Antibody substitutions against a bacterial four helix bundle protein

How does an antibody grip a helical surface where nonpolar side chains lie among charges of both signs? Covering the nonpolar parts is generally favorable, but stripping water from a neighbouring charge is costly unless that charge finds a partner. The target posing this problem is a bacterial four helix bundle protein, and the binder is an antibody Fv.

Target sequence: MRTEKSIVYKKAFDFSVRIVNLHKYLSDEKREYTLGKQVLRSGTSIGANIREGLEGQSRKDFVAKLSIALKEAAETEYWLELLNATEILEERIAKSLLTDVKEIIEILNSIIKTTRNSVDSK

Starting design: VH: QVELVQSGAEVKKPGESLKISCKGSGYTFTDYDIGWVRQAPGKGLEWMGIIDPEDSSTRYSPSFQGQVTISADKSISTAYLQWSSLKASDTAMYYCARAVYTATDWYFDYWGQGTLVTVSS VL: DIALTQPASVSGSPGQSITISCTGTSSGLKGNAKISWYQQHPGKAPKLMIYENSKRPSGVSNRFSGSKSGNTASLTISGLQAEDEADYYCSSLDQLLKELVFGGGTKLTVL

The predicted pose of the binder on its target:
Amino acid sequence: MRTEKSIVYKKAFDFSVRIVNLHKYLSDEKREYTLGKQVLRSGTSIGANIREGLEGQSRKDFVAKLSIALKEAAETEYWLELLNATEILEERIAKSLLTDVKEIIEILNSIIKTTRNSVDSK
Amino acid sequence: QVELVQSGAEVKKPGESLKISCKGSGYTFTDYDIGWVRQAPGKGLEWMGIIDPEDSSTRYSPSFQGQVTISADKSISTAYLQWSSLKASDTAMYYCARAVYTATDWYFDYWGQGTLVTVSS
Amino acid sequence: DIALTQPASVSGSPGQSITISCTGTSSGLKGNAKISWYQQHPGKAPKLMIYENSKRPSGVSNRFSGSKSGNTASLTISGLQAEDEADYYCSSLDQLLKELVFGGGTKLTVL
Repeated sequence: MRTEKSIVYKKAFDFSVRIVNLHKYLSDEKREYTLGKQVLRSGTSIGANIREGLEGQSRKDFVAKLSIALKEAAETEYWLELLNATEILEERIAKSLLTDVKEIIEILNSIIKTTRNSVDSK
Repeated sequence: QVELVQSGAEVKKPGESLKISCKGSGYTFTDYDIGWVRQAPGKGLEWMGIIDPEDSSTRYSPSFQGQVTISADKSISTAYLQWSSLKASDTAMYYCARAVYTATDWYFDYWGQGTLVTVSS
Repeated sequence: DIALTQPASVSGSPGQSITISCTGTSSGLKGNAKISWYQQHPGKAPKLMIYENSKRPSGVSNRFSGSKSGNTASLTISGLQAEDEADYYCSSLDQLLKELVFGGGTKLTVL
């Protein structure tokens, strides 16, 4: 049985691949380089911080890294909404990516809550 | 030997419900996605959707979103394709296929034998 | 969105080589896109012939080869045989939308 931690890392990595392709699309088809760079950094940082948390030495370090991943996911959500609101990114594409990042946010919140409860009770 | 065995042919009337099945064997069922592919008589292949049997997450082709339900029961290594109200235009061959998953691709390495669904008054 | 365009039919004589093309819309197949090819004989399930642009599954003849250049993928069948007469479909993942796409299919006739 896969754990929530394994599931969220897999989803974040898959999302990072989609974000790399989004960056290529914004650059090649929309000639948008500035906002594309911002969404690339934040979107790919989600999985990177989750990976660091999974390799960490303590539950407190794990919570810290996943909290950073959560902040990066929220920033990514903002960039996707902005790109759609300004009509740079088509609604169908934006909705698809937002669905994925919102799912990752929900899973991260669940893991952080559970892990903080465990840390606090020690 | 990887095998996907689908349920038998169906003859139905418009408005009836239907659930067809795809049972996988010879591999760890939850390690691979299962895709559903439609082929209308004399027509090409159409991707309908895909499911990860581990967590039941699904993706649908826009043409089929809201038209069918894809599900799986990992305890019996079985995926399902389901209609709540069939139409005559649903007459087609339906394939399940095992997808090799990568972050950049899905490709179908093993296919079920197909389930012919005929919907007529 | 990717759409994949294939010729409706191709034909060849036994022993010849033939090529079936698969072209993406706009820039859809450029870059790191991966193409798969499926063979389907009448009344049978499709069979994977090529994956990841050029790789053959175990049990597929080396007469079948795949390539991708720019926005076009190609399936080449050398030493054409009567049993190669079938429909052939290309497929790729639209990585931006995460949606799988099939080409319209190509009927190969061996004369």

All structures and binding effects described here are predicted by computation, not measured. Residues are numbered sequentially along each chain.

At the start, the light-chain CDR-L3 loop lies against target Arg18, Asn21, Leu22, Tyr25, Arg92 and Ile93. The heavy-chain CDR-H3 loop meets target Phe13, Asp14 and Val17, while CDR-H2 pairs charges with target Arg2, Lys11 and Asp100. Each candidate is made from, and compared with, the best design so far, called the incumbent.

Q: Asparagine in place of heavy-chain Glu54, with leucines in place of heavy-chain Arg59 and Ala103, would impair recognition of the target. True?

A: True, recognition is predicted to suffer, and the incumbent stays. In CDR-H2, position 54 loses its packing and backbone hydrogen bond with target Arg2, and position 59 its salt bridge to target Asp100. In CDR-H3, Leu103 touches target Phe13 but no longer Val17. Elsewhere, the bridge from heavy-chain Asp55 to target Lys11 goes, while light-chain Lys98 gains one to Asp100. This candidate cannot apportion the blame among its substitutions.

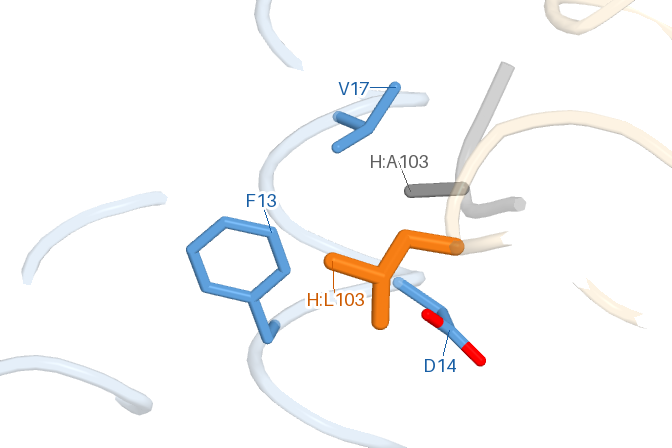
Leucine (orange) in place of heavy-chain Ala103 (gray), with target Phe13, Asp14 and Val17 (blue). In every panel, a dashed line is a polar contact in that particular model; only those that persist from model to model count as bonds in the text.

Q: Characterise the binding outcome of histidine in place of light-chain Leu96.

A: Greatly impaired binding is predicted. This CDR-L3 leucine rests against target Leu22, Tyr25 and Ile93 while making a backbone hydrogen bond with target Arg18. With histidine, the antibody cannot be placed reliably on the target. A flat, polar ring probably suits this hydrophobic patch poorly, and leucine is kept.

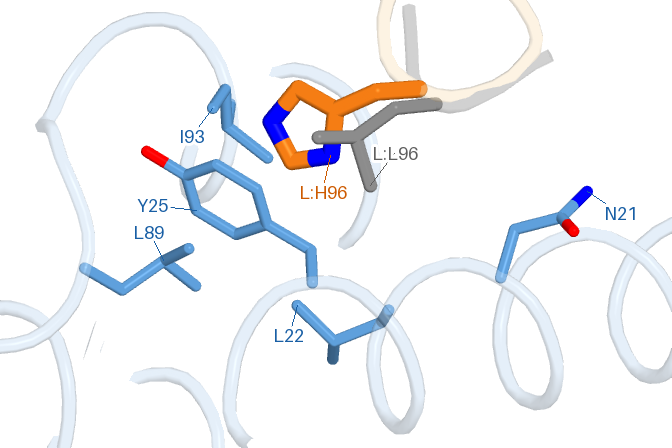
Histidine in place of light-chain Leu96, laid onto the earlier design's pose near target Leu22, Tyr25 and Ile93.

Q: My colleague thinks asparagine in place of light-chain Ser27 gives poorer binding than the incumbent. Is that so?

A: No, predicted binding is comparable. Ser27, in CDR-L1, only grazes target Glu29, and asparagine makes no lasting contact. Little seems at stake on this rim of the interface, so serine remains.

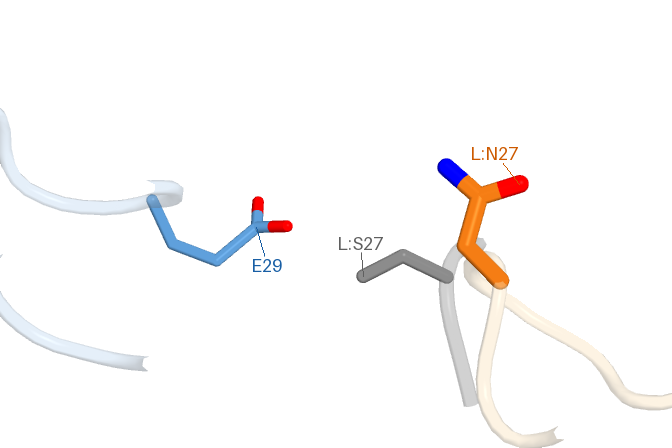
Asparagine in place of light-chain Ser27, with target Glu29.

Q: Tell me whether binding is affected by histidine in place of heavy-chain Arg59, isoleucine in place of heavy-chain Ala103 and phenylalanine in place of light-chain Lys98.

A: It seems to be: predicted binding weakens sharply, and the candidate is dropped. In the incumbent, Arg59 pairs with target Asp100, Ala103 fits against target Phe13 and Val17, and Lys98 lies along target Arg18. The variant has no trustworthy binding geometry to compare. Lost charges and added bulk are both plausible causes.

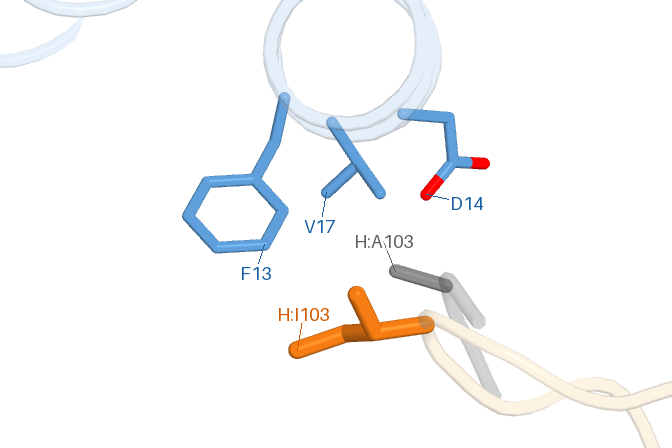
Isoleucine in place of heavy-chain Ala103, with target Phe13, Asp14 and Val17.

Q: If the light chain takes alanine in place of Ser26, isoleucine in place of Leu97 and aspartate in place of Lys98, do we lose affinity?

A: Yes, predicted affinity falls steeply, so none is kept. Beforehand, Ser26 brushes target Glu29, Leu97 sits against target Arg92 and Ile93, and Lys98 against target Arg18. Afterwards, the arrangement of the complex is too uncertain to read. Altered branching beside a reversed charge may disturb CDR-L3, though no single substitution is isolated.

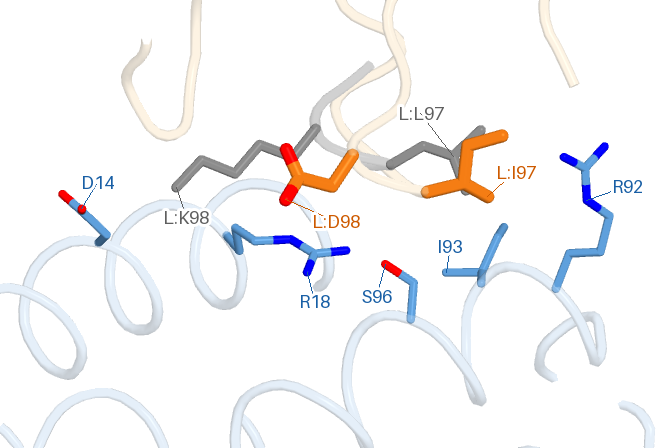
Isoleucine and aspartate in place of light-chain Leu97 and Lys98, near target Arg18, Arg92 and Ile93.

Q: Isoleucine in place of light-chain Glu99 would impair recognition. True?

A: Not true; modelled recognition stays steady. This CDR-L3 glutamate forms a salt bridge with target Arg92, which isoleucine scarcely reaches. The bridge appears dispensable, perhaps because Arg92 also pairs with Asp1 of the light-chain framework. The incumbent keeps its glutamate.

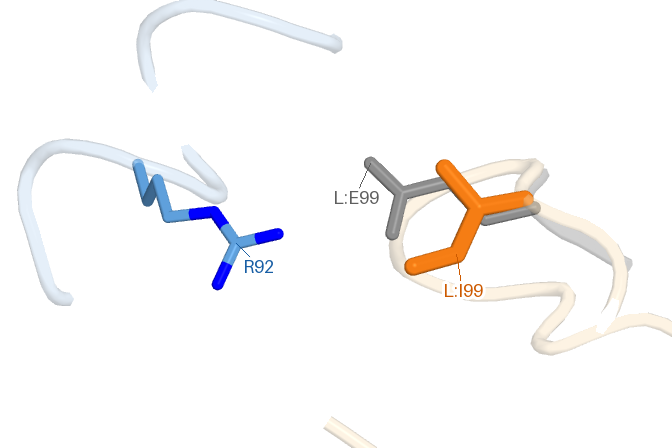
Isoleucine in place of light-chain Glu99, with target Arg92.

Q: How would you characterise binding with asparagine in place of light-chain Leu96?

A: Severely impaired, by prediction, so leucine stays. As with histidine, no dependable model of the complex emerges. Asparagine is close to leucine in shape, but its amide seeks hydrogen bonds. This suggests that target Leu22, Tyr25 and Ile93 need a nonpolar partner, and that shape alone is insufficient.

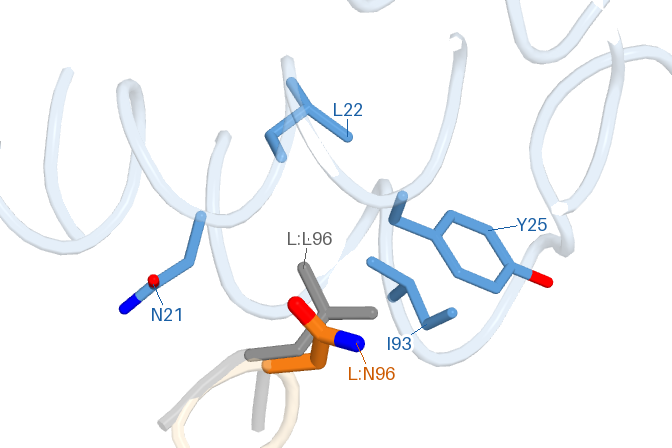
Asparagine in place of light-chain Leu96, laid onto the earlier design's pose near target Leu22, Tyr25 and Ile93.

Q: Does valine in place of heavy-chain Glu54 weaken binding, as my colleague thinks?

A: No, this candidate is predicted to bind more strongly, and it becomes the incumbent. Glutamate lies against target Arg2 and hydrogen-bonds to its backbone, whereas valine settles against Ile7 on a target helix. A hydrophobic contact there is plausibly worth more than a polar one near the chain's end, where water competes.

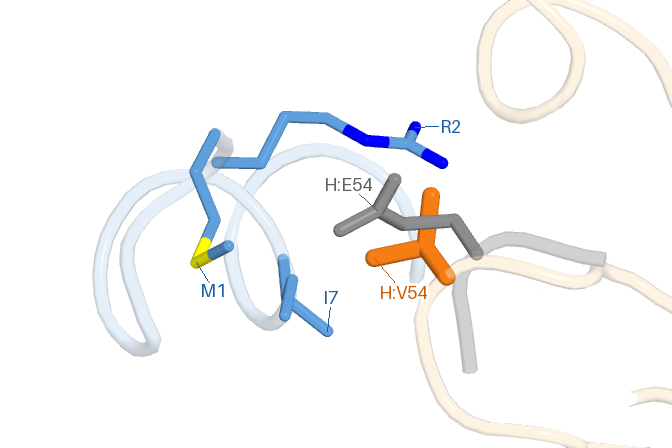
Valine in place of heavy-chain Glu54, with target Met1, Arg2 and Ile7.

Q: Tell me whether tyrosine in place of heavy-chain Asp52 affects binding.

A: It seems to: computed binding improves, and Tyr52 is carried forward with Val54. This CDR-H2 aspartate pairs with target Arg2 in the starting design but has no stable partner once Val54 is present. Tyrosine hydrogen-bonds to Arg2 and leans on target Lys11, so its longer reach probably puts an idle position to work.

Heavy-chain Asp31, Arg59 and Ala103 also gain contacts with target Arg2, Ser96 and Asp14, respectively, while CDR-L3 gives up packing against target Asn21 and Leu22.

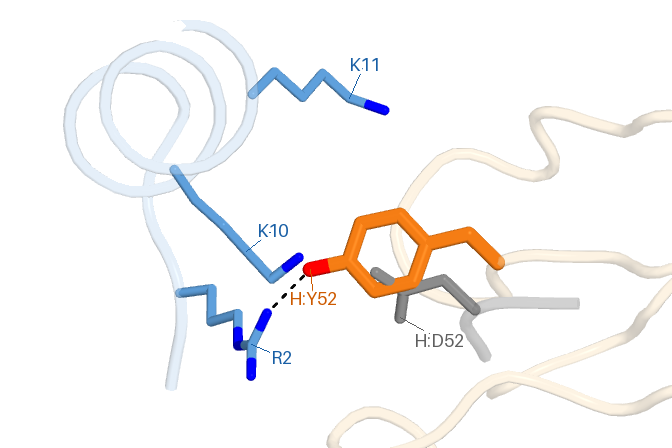
Tyrosine in place of heavy-chain Asp52, with target Arg2, Lys10 and Lys11.

Q: If we put arginine in place of light-chain Lys98, do we lose affinity?

A: Yes, expected affinity falls, and the incumbent stands. Its lysine now forms a salt bridge with target Asp100 while lying against the like-charged target Arg18. Arginine keeps the packing but loses the bridge, and heavy-chain contacts with target Lys11, Ser96 and Asp14 also lapse. In these surroundings, the same charge on a longer, broader side chain apparently fits less well.

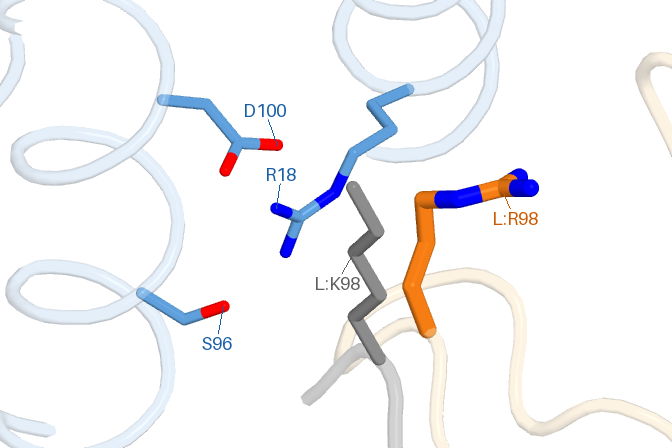
Arginine in place of light-chain Lys98, with target Arg18, Ser96 and Asp100.

Q: Arginine in place of heavy-chain Ser57 would impair recognition. True?

A: Not true; predicted recognition holds level, and serine stays. From CDR-H2, serine only skims target Lys11 and Glu103. Arginine lies against Glu103 and forms a salt bridge with target Glu106. The cost of ordering and desolvating a flexible side chain may cancel what these contacts offer.

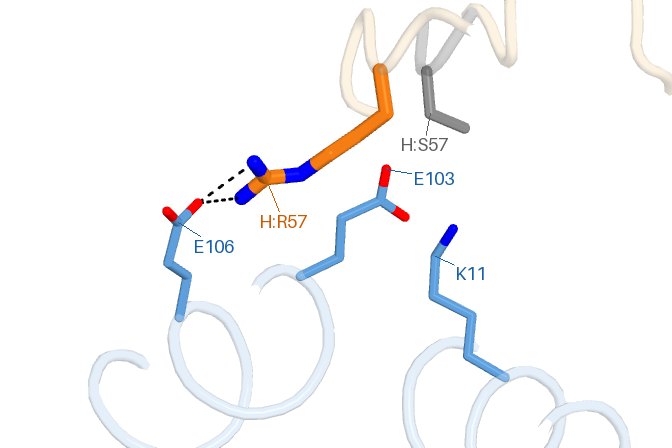
Arginine in place of heavy-chain Ser57, with target Lys11, Glu103 and Glu106.

Q: Characterise the binding outcome of leucine in place of heavy-chain Arg59, on its own.

A: Impaired binding is predicted, so arginine is retained. Arg59 makes a salt bridge to target Asp100 and a hydrogen bond to target Ser96, despite the positive target Arg18 nearby. Leucine holds no stable contact, and heavy-chain Tyr52 comes away from target Lys11. The polar interactions seem to outweigh any repulsion.

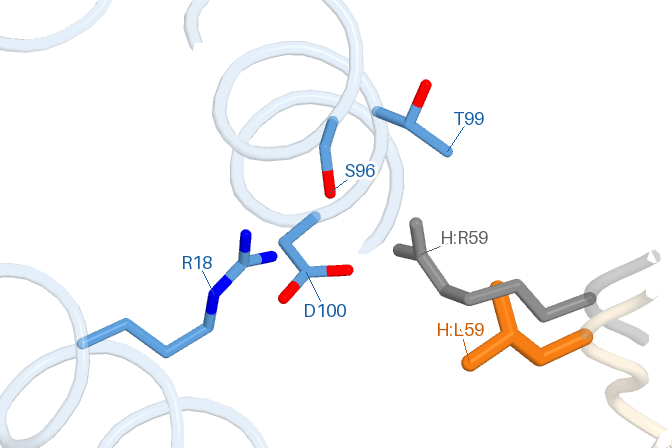
Leucine in place of heavy-chain Arg59, near target Arg18, Ser96 and Asp100.

Q: My colleague expects poorer binding with tryptophan in place of light-chain Glu99. What is your opinion?

A: The prediction agrees: binding is much poorer, and the candidate is set aside. The salt bridge to target Arg92 becomes a packing contact, and heavy-chain Tyr52 loses its packing against target Lys11. Since isoleucine is tolerated here, lost charge is an unlikely explanation. Bulk may be the trouble, but the contacts do not account for so large a drop.

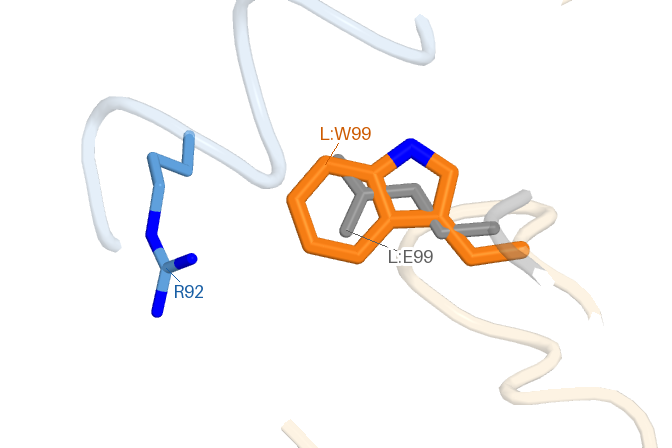
Tryptophan in place of light-chain Glu99, with target Arg92.

Q: Does tyrosine in place of heavy-chain Arg59 affect how the antibody binds?

A: It seems to: modelled binding weakens greatly, and arginine stays. Tyrosine hydrogen-bonds to target Asp100, but the salt bridge and the bond to target Ser96 disappear, as does the packing of heavy-chain Ala103 against target Asp14. A neutral hydroxyl appears a poor substitute for a positive charge. Why it fares worse than leucine is unclear from the contacts.

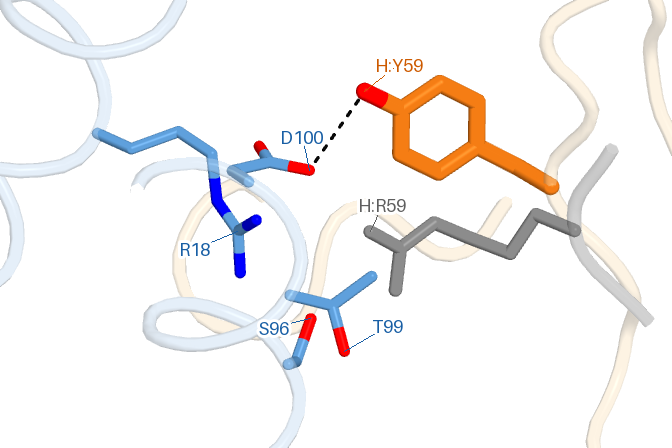
Tyrosine in place of heavy-chain Arg59, near target Arg18, Ser96 and Asp100.

Q: With serine in place of heavy-chain Arg59, leucine in place of light-chain Gln95 and proline in place of light-chain Leu96, do we lose affinity?

A: Yes, computed affinity falls a long way, and the incumbent remains. Serine reaches neither Asp100 nor Ser96 of the target. In CDR-L3, Leu95 replaces a hydrogen bond to target Asn21 with packing, while Pro96 preserves the contacts with target Arg18, Tyr25 and Ile93. Heavy-chain contacts with target Arg2, Lys11 and Asp14 are also lost. Removing Arg59 probably contributes, and proline may strain the loop, but their shares cannot be separated.

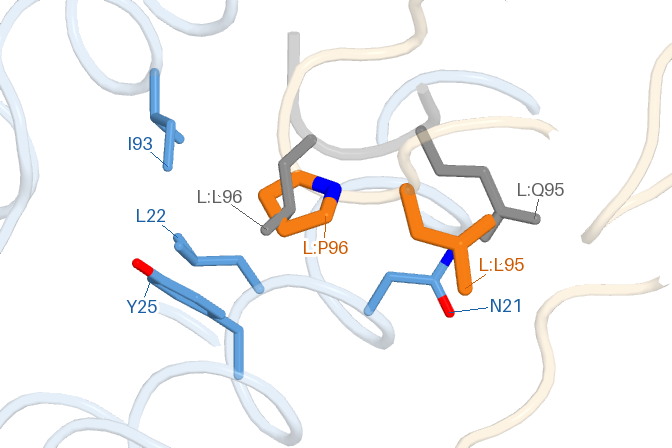
Leucine and proline in place of light-chain Gln95 and Leu96, with target Asn21, Leu22, Tyr25 and Ile93.

Q: Glycine in place of heavy-chain Val100 would impair recognition. True?

A: Not true; recognition is expected to stay about the same, and valine is kept. Neither residue at this CDR-H3 position steadily touches the target. Elsewhere, contacts gained with target Phe13, Asn21 and Leu22 may offset others lost with target Lys11, Asp14 and Ser96.

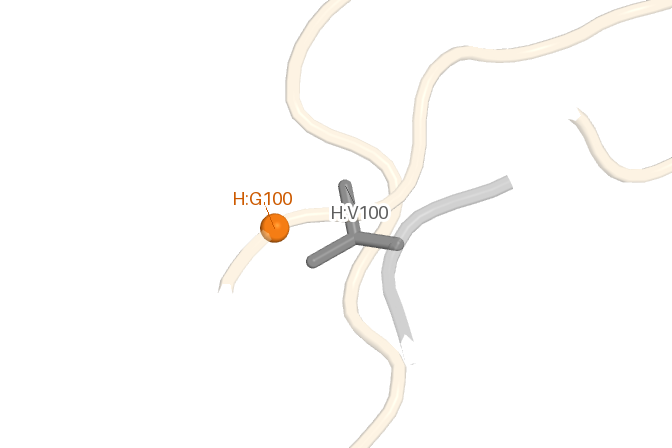
Glycine in place of heavy-chain Val100, with no target residue near enough to draw.

Q: Characterise the binding outcome of serine in place of heavy-chain Tyr101, leucine in place of light-chain Gln95 and arginine in place of light-chain Lys98.

A: Improved binding is predicted, and all three pass into the incumbent. In CDR-H3, Tyr101 rests against target Asp14, a contact serine gives up. Arg98 now packs against Asp14 and forms a salt bridge with it, replacing lysine's bridge to target Asp100. It still lies along target Arg18 and comes near the like-charged target Lys10.

Leu95 exchanges the hydrogen bond to target Asn21 for packing, and light-chain Leu96 extends onto target Asn21 and Leu22. Heavy-chain Ala103 gains target Phe13, though heavy-chain Tyr52 leaves target Arg2 and Lys11, and heavy-chain Arg59 leaves target Ser96. Because Arg98 alone is predicted to weaken binding, one reasonable inference is that removing the tyrosine ring opens its path to Asp14. The credit nevertheless belongs to the set.

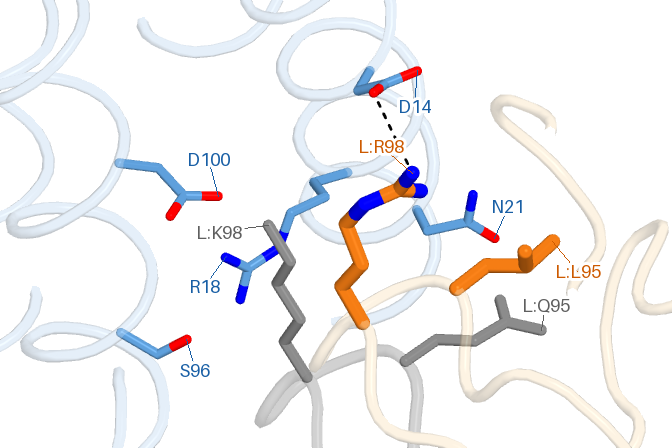
Leucine and arginine in place of light-chain Gln95 and Lys98, near target Asp14, Arg18, Asn21 and Asp100.

This candidate is the best overall, with far better predicted binding than the start. It carries heavy-chain Tyr52, Val54 and Ser101, and light-chain Leu95 and Arg98.

Final design: VH: QVELVQSGAEVKKPGESLKISCKGSGYTFTDYDIGWVRQAPGKGLEWMGIIYPVDSSTRYSPSFQGQVTISADKSISTAYLQWSSLKASDTAMYYCARAVSTATDWYFDYWGQGTLVTVSS VL: DIALTQPASVSGSPGQSITISCTGTSSGLKGNAKISWYQQHPGKAPKLMIYENSKRPSGVSNRFSGSKSGNTASLTISGLQAEDEADYYCSSLDLLLRELVFGGGTKLTVL

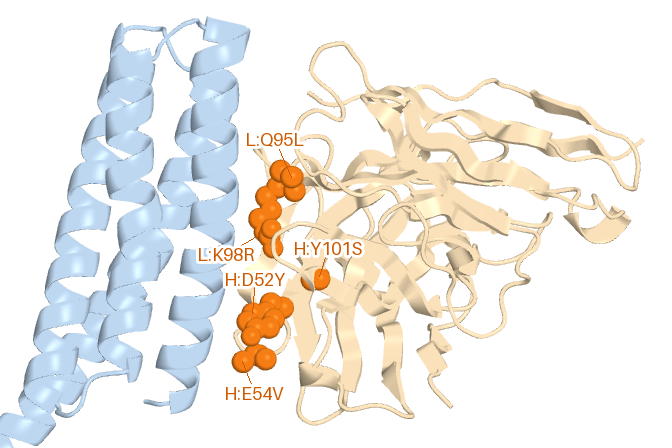
The final complex, with the target pale blue, the binder pale orange and side chains that differ from the start as orange spheres.

For this target, the predictions favor hydrophobic contacts bordered by well-placed charges. Their clearest preferences are light-chain Leu96 on the target patch of Leu22, Tyr25 and Ile93, and heavy-chain Arg59 opposite target Asp100. They also favor a compact nonpolar side chain at heavy-chain 54, against target Ile7, and tyrosine at heavy-chain 52, which ends up against target Lys10.

Light-chain Leu95 on target Asn21, light-chain Arg98 on target Asp14 and the small heavy-chain Ser101 are favored as a group. Heavy-chain Ala103, against target Phe13, Asp14 and Val17, and light-chain Leu97, against target Arg92 and Ile93, complete the packing, though neither is varied alone.

The predictions argue against polar side chains at light-chain 96, uncharged replacements at heavy-chain 59, tryptophan at light-chain 99, and arginine at light-chain 98 without its companions. They show little reward for simply collecting salt bridges, such as those to target Arg92 or Glu106.